# Shaping a minibinder against a head decoration protein

The target is a head decoration protein from Hyphomicrobiales. Its site combines strands bearing aromatic, aliphatic and acidic side chains with neighbouring loops.

Target sequence: MKGQIKVGMVVGTGAALNVKLGWIPDFVEVFNVTDGDLVTSAFLGWVVPFSSGGTTEIRAGDVIVGATSGATATVTEVLLSSGTWAGGDAAGFFSVRSLTGTFGSENVKVGAGTNDATVTANVVHNVAFAVAAASATGNAALSRFEGVEATDARGFTIGSTVSESAKLLRYVAYRADQ

The 78-residue starting minibinder: DSTLRLRIRRDADGGLFMRVFLVDGDSERLLARAHANASSPEERRNAMGQFLLFLKRRFGLSQEEIQDLMRQFDRAMQ

Co-folded model of the target and the binder:
Amino acid sequence: MKGQIKVGMVVGTGAALNVKLGWIPDFVEVFNVTDGDLVTSAFLGWVVPFSSGGTTEIRAGDVIVGATSGATATVTEVLLSSGTWAGGDAAGFFSVRSLTGTFGSENVKVGAGTNDATVTANVVHNVAFAVAAASATGNAALSRFEGVEATDARGFTIGSTVSESAKLLRYVAYRADQ
Amino acid sequence: DSTLRLRIRRDADGGLFMRVFLVDGDSERLLARAHANASSPEERRNAMGQFLLFLKRRFGLSQEEIQDLMRQFDRAMQ
């Protein structure tokens, strides 16, 4: 499935501002065109920290199942921060979608596999990022906007500190190939 | 050759401030910074993981560069 990208513009209101995309982005960047800088960006997707990755590699597209919780998620990206799958000590972070339930500290499996890695929790930790030369803002400047059931209101919210009154804001929102 | 350097500051209120520099000889250029509220070791490691995902996506870091930054993070947190 092809990834999604939306480029758009909104005018800040001095208050939190919902941007409707019809889908939840996993990454967003916001530029203040009026002031001429990158204001903030955020990773808005669910993340599942893992360790003890076994010799059977977990890849994007795999569905992980919590051995204790029964939680499930589809892996969209694997960040390998240490170790190797071949060495049986792979550790890092899964970006996930379609999360059902809540992972605890537990083994996970893929398909008919057993104990293909150990996870500690699923988290969303709104970390504010800025590249050099841009003003950084605190975390929680960008958040998921889940919307309501039958509407396509889903998207992201620009927090009040970024949604400055009368400032022209350009954004880029991404959702990776599924 | 260029290398990546991580610098970290924590405050008493659980603020975690991370900066990544590109180092080339005697010169040092800030590539990106991140801020998170992360009051436990696990929260801080998760914030670093999200920063690494951002850096990978924004700058195309290699697996080796990502793991090197994670080793720097781990050393700084000891």

The binder lays its third strand along a target strand and brings two helices against the adjacent surface. All structures and outcomes here are computed, not measured. Each mutant is compared with the parent, meaning the best design so far.

## Leu53Lys

Problem: Is Leu53Lys, in the binder's first helix, likely to harm binding?

Solution: Yes, it is predicted to be very harmful. Leu53 rests against target Phe43, Glu77 and Leu79. The mutant cannot be placed reliably, so its contacts are unknown, but burying a charge in this largely oily patch is probably costly. The parent stays.

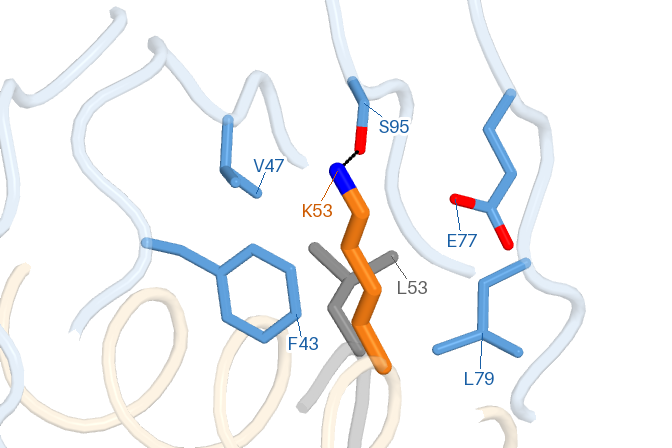
Leu53Lys, with the old side chain gray, the new one orange, and target residues including Phe43, Glu77 and Leu79 blue. In every panel, a dashed line is a polar contact in that particular model; the description keeps to bonds found in a majority of the models.

## Ala34Leu

Problem: True or false: with Ala34Leu in the third strand, predicted binding falls below the parent's.

Solution: True, so alanine stays. Leucine keeps alanine's contact with target Phe129 and reaches Val127, but binder Ala36 loses that same valine. The added bulk may disturb how the strand lies.

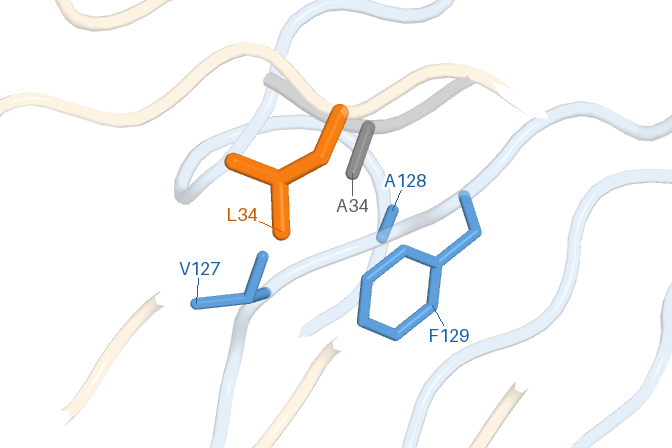
Ala34Leu beside target Val127, Ala128 and Phe129.

## Glu42Arg and Ala47Pro

Problem: What do Glu42Arg and Ala47Pro, both in the first helix, do to the strength of the complex?

Solution: They weaken it in the model and are dropped. Position 42 trades a glancing contact with target Thr120 for one with Ala121, while position 47 loses its faint touch on target His125 and Val127. Proline may strain the helix, though neither replacement is tested alone.

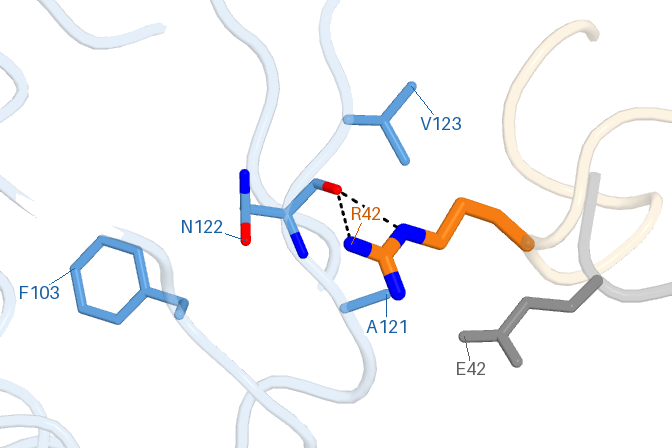
Glu42Arg near target Ala121 and Asn122, with the old binder laid onto the new pose.

## Gln50Arg and Gln67Lys

Problem: Tell me plainly whether Gln50Arg and Gln67Lys, in the first and second helices, help or harm binding.

Solution: They harm predicted binding, and the parent stays. Arg50 loses glutamine's contact with target Val127 and its hydrogen bond to the His125 backbone. Lys67 still bonds to the target backbone at Gly83, but no longer at Leu80. A strand-pairing bond between binder His35 and target Ala128 also disappears.

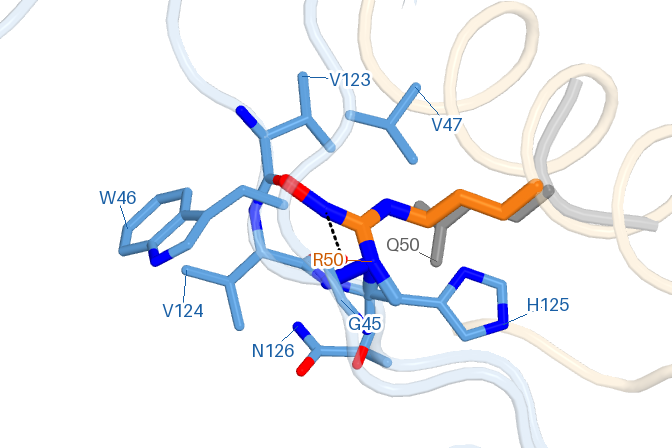
Gln50Arg among target Val47, Val124 and His125.

## Ala34Gly and Arg57Lys

Problem: Do Ala34Gly in the third strand and Arg57Lys in the first helix leave binding intact?

Solution: Yes, predicted binding is essentially untouched, and the parent stays. Gly34 only grazes target Phe129. Lys57 loses target Phe27 but preserves the salt bridge to Glu77. New contacts from binder Leu53 to target Val47 and Ser95 may offset the losses.

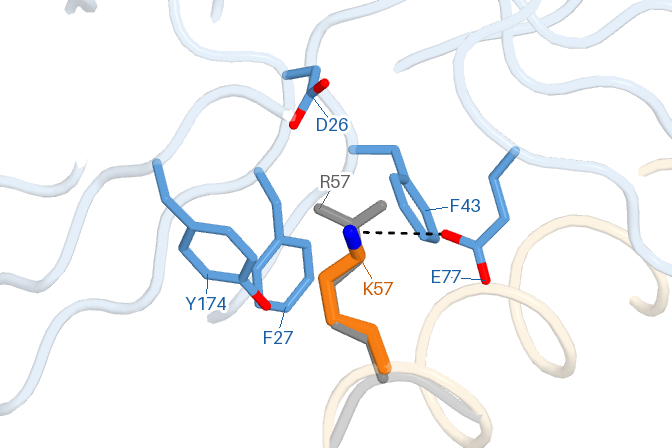
Arg57Lys near target Phe27, Phe43 and Glu77.

## Ala34Met

Problem: Is Ala34Met likely to be harmful to binding?

Solution: Yes, harm is predicted, and alanine stays. Methionine still meets target Phe129, but binder Ala36 loses target Val127, and binder Gln50 no longer nestles against target His125. As with leucine, this strand position seems short of room.

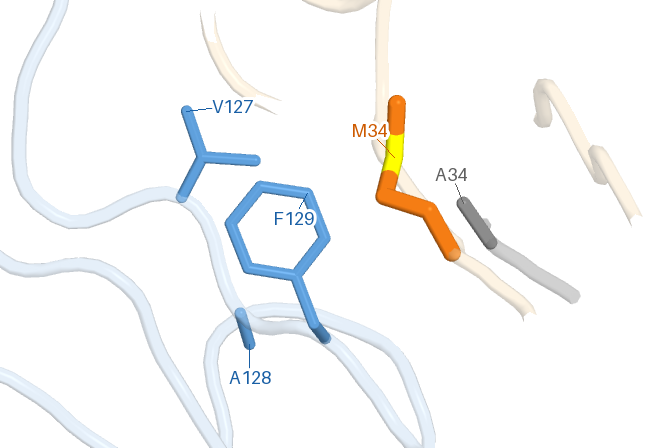
Ala34Met alongside target Val127, Ala128 and Phe129.

## Asn37Asp

Problem: True or false: with Asn37Asp in the third strand, the mutant no longer binds as well as the parent.

Solution: False; it is predicted to bind better and becomes the parent. The hydrogen bond to target Asn139 now comes from this residue's backbone. Binder Leu53 gains target Val47, and binder Lys56 settles against target Glu77. A subtle shift in fit may be responsible, since the contacts show no clear role for the new charge.

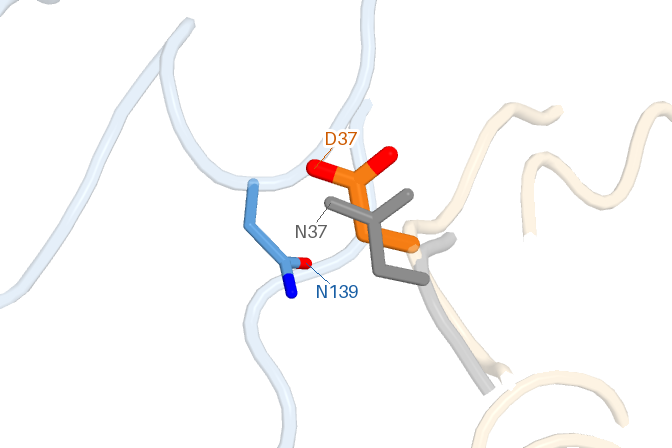
Asn37Asp next to target Asn139.

## Phe54Tyr and Lys56Arg

Problem: What do Phe54Tyr and Lys56Arg, in the first helix, do to the strength of the complex?

Solution: They are predicted to weaken it and are not kept. Arg56 reproduces lysine's contacts, including the salt bridge to target Glu77. Tyr54 keeps target Phe129 but exchanges Phe27 for Val131, and binder Leu31 loses its backbone bond to target Ala132. The hydroxyl may fit poorly, although the pair cannot be separated.

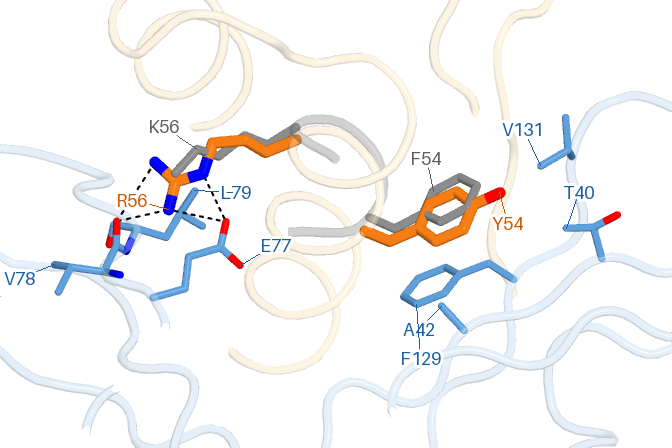
Phe54Tyr and Lys56Arg with target Glu77, Leu79, Phe129 and Val131.

## Asn46Val

Problem: Plainly, does Asn46Val in the first helix help or harm binding?

Solution: It harms modelled binding, so the parent stays. Asparagine only brushes target Pro49 and Phe93, whereas valine sits against Val123 and His125. Binder Leu53 loses target Val47, however, so the local gain may cost a better fit elsewhere.

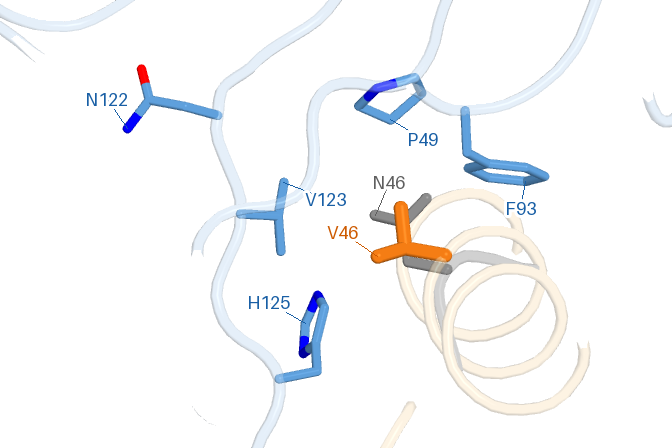
Asn46Val among target Pro49, Phe93, Val123 and His125.

## Leu30Phe, Leu53Phe and Gln67Arg

Problem: Do Leu30Phe, Leu53Phe and Gln67Arg, spread over the third strand and both helices, leave binding intact?

Solution: Yes, and they improve it in the prediction, giving a new parent. Phe53 retains target Val47, Glu77 and Leu79 and adds Phe43, Phe93, Phe94 and Ser95. Phe30 meets target Ala132 as leucine does, while Arg67 gives up the hydrogen bond to target Leu80. A ring filling an aromatic patch is a plausible explanation, but the gain belongs to the replacements together.

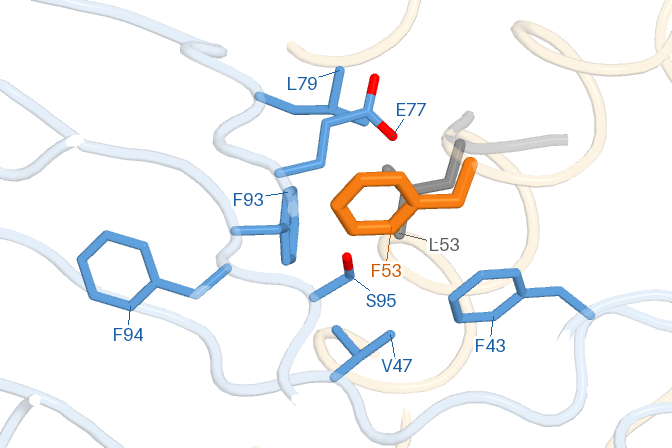
Leu53Phe amid target Phe43, Val47, Leu79, Phe93 and Phe94.

## Gln50Leu

Problem: Is Gln50Leu, in the first helix, likely to hurt binding?

Solution: Yes, it is expected to, and glutamine stays. Leucine keeps target Val47 and Val127 and adds Phe43, while binder Ile66 regains target Leu79. These contacts do not explain the decline.

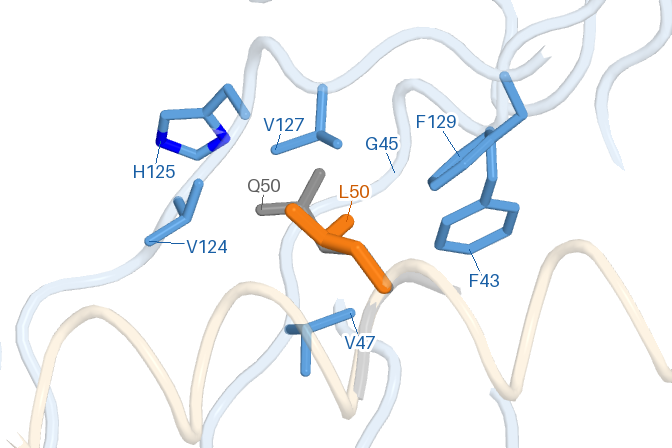
Gln50Leu near target Phe43, Val47 and Val127.

## Asn46Ile and Phe54Trp

Problem: True or false: with Asn46Ile and Phe54Trp in the first helix, the mutant binds less well than the parent.

Solution: False; predicted binding improves, and both are carried forward. Ile46 gives up hydrogen bonds to the target backbone at Val47 and Asn122 and lies against Pro49, Val123 and His125. Trp54 keeps target Phe27, Phe129 and Val131, extends to Ser41, Ala42 and Phe43, and hydrogen-bonds to Ser41. Its broad ring and NH group seem suited to an oily surface containing a serine, though its share of the gain is not isolated.

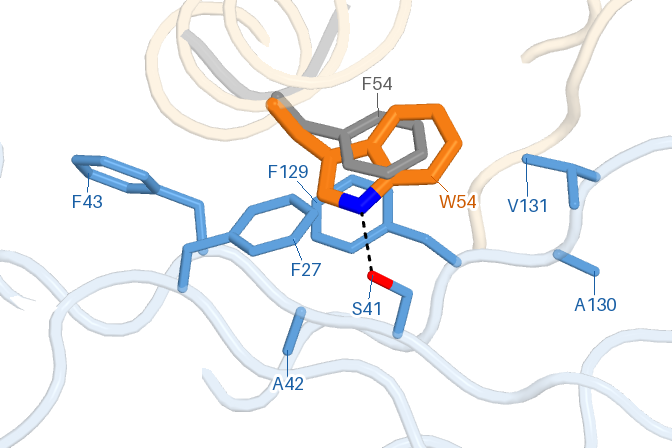
Phe54Trp with target Phe27, Ser41, Phe43 and Phe129.

## Asp37Gln, Glu42Tyr and Met70Asp

Problem: What do Asp37Gln, Glu42Tyr and Met70Asp do to the strength of the complex?

Solution: Nothing notable is predicted, so the parent stays. On the strand, Gln37 lets go of target Asn139. In the first helix, Tyr42 spreads over target Thr120, Ala121 and Asn122, bonding to the backbone of Asn122 instead of Ala121. In the second, Asp70 loses target Phe93 but hydrogen-bonds to Ser81. Gains and losses may cancel.

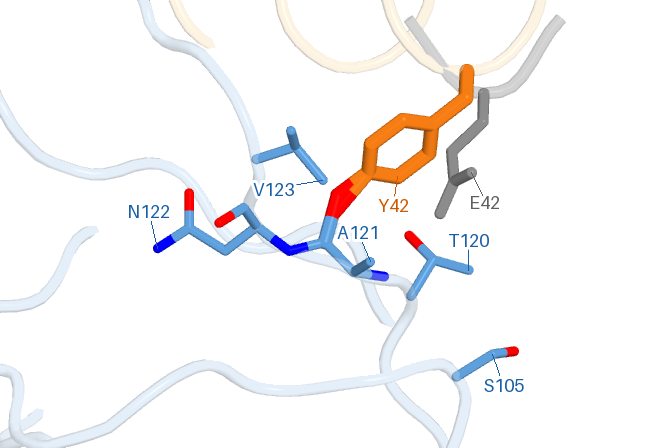
Glu42Tyr beside target Thr120, Ala121 and Asn122.

## Glu43Tyr and Phe51Tyr

Problem: Tell me plainly whether Glu43Tyr and Phe51Tyr, in the first helix, help or harm binding.

Solution: They harm computed binding and are dropped. Tyr43 keeps target His125 and adds Val123, and Tyr51 meets target Phe129 as phenylalanine does. The cost may be indirect: binder Arg57 loses a salt bridge to target Asp26, and binder Phe30 loses target Ala133.

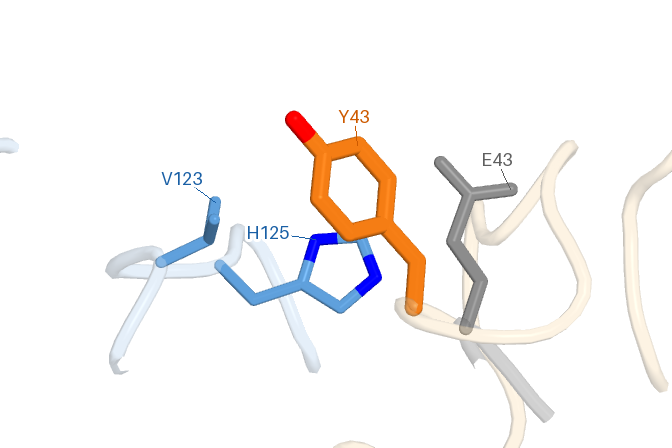
Glu43Tyr next to target Val123 and His125.

## Phe30Leu, Ile46Asp and Trp54Phe

Problem: Do Phe30Leu, Ile46Asp and Trp54Phe leave binding intact?

Solution: No, they impair predicted binding, and the parent stays. On the strand, Leu30 loses target Ala133. In the first helix, Asp46 loses target Pro49 and His125, while Phe54 loses target Ala42, Phe43, Val131 and the Ser41 hydrogen bond. Reduced nonpolar coverage is a likely cause, with no single replacement to blame.

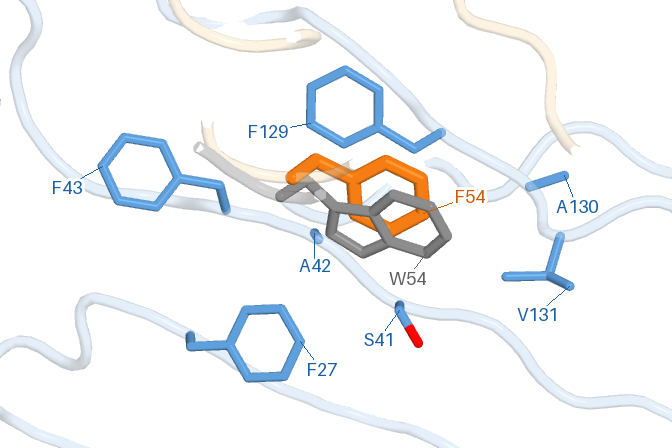
Trp54Phe among target Phe27, Ser41, Phe43 and Phe129.

## What this target wants

The best design carries Leu30Phe, Asn37Asp, Asn46Ile, Leu53Phe, Phe54Trp and Gln67Arg. It is predicted to bind far better than the start, with a confidently modelled interface.

Final sequence: DSTLRLRIRRDADGGLFMRVFLVDGDSERFLARAHADASSPEERRIAMGQFLFWLKRRFGLSQEEIRDLMRQFDRAMQ

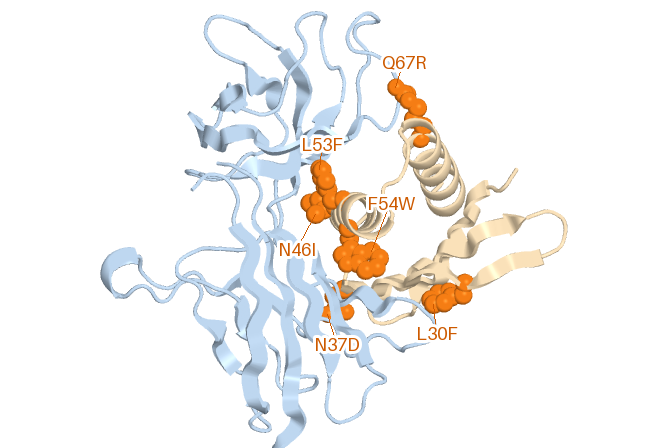
The final complex, with the target pale blue, the binder pale orange and the side chains that differ from the start as orange spheres.

The predictions favor large aromatics in the binder's first helix: Phe53 against target Phe43, Leu79 and Phe93, and Trp54 against target Phe27, Ser41 and Phe129. Beside them, positive side chains at binder positions 56 and 57 pair with target Glu77. Binder Phe30, Ile46 and Arg67 belong to favored combinations but are untested alone, and valine's result suggests that hydrophobicity at 46 is not enough.

On the third strand, the predictions favor backbone pairing with target Ala128 and Ala130, a small residue at binder position 34, and aspartate over asparagine at 37. They also favor keeping binder Gln50, which can hydrogen-bond to the target backbone. They argue against bulk at 34 and, most strongly, lysine at 53. Proline at 47, aspartate at 46 and tyrosine at 43, 51 or 54 are suspect too, though each appears only alongside other replacements.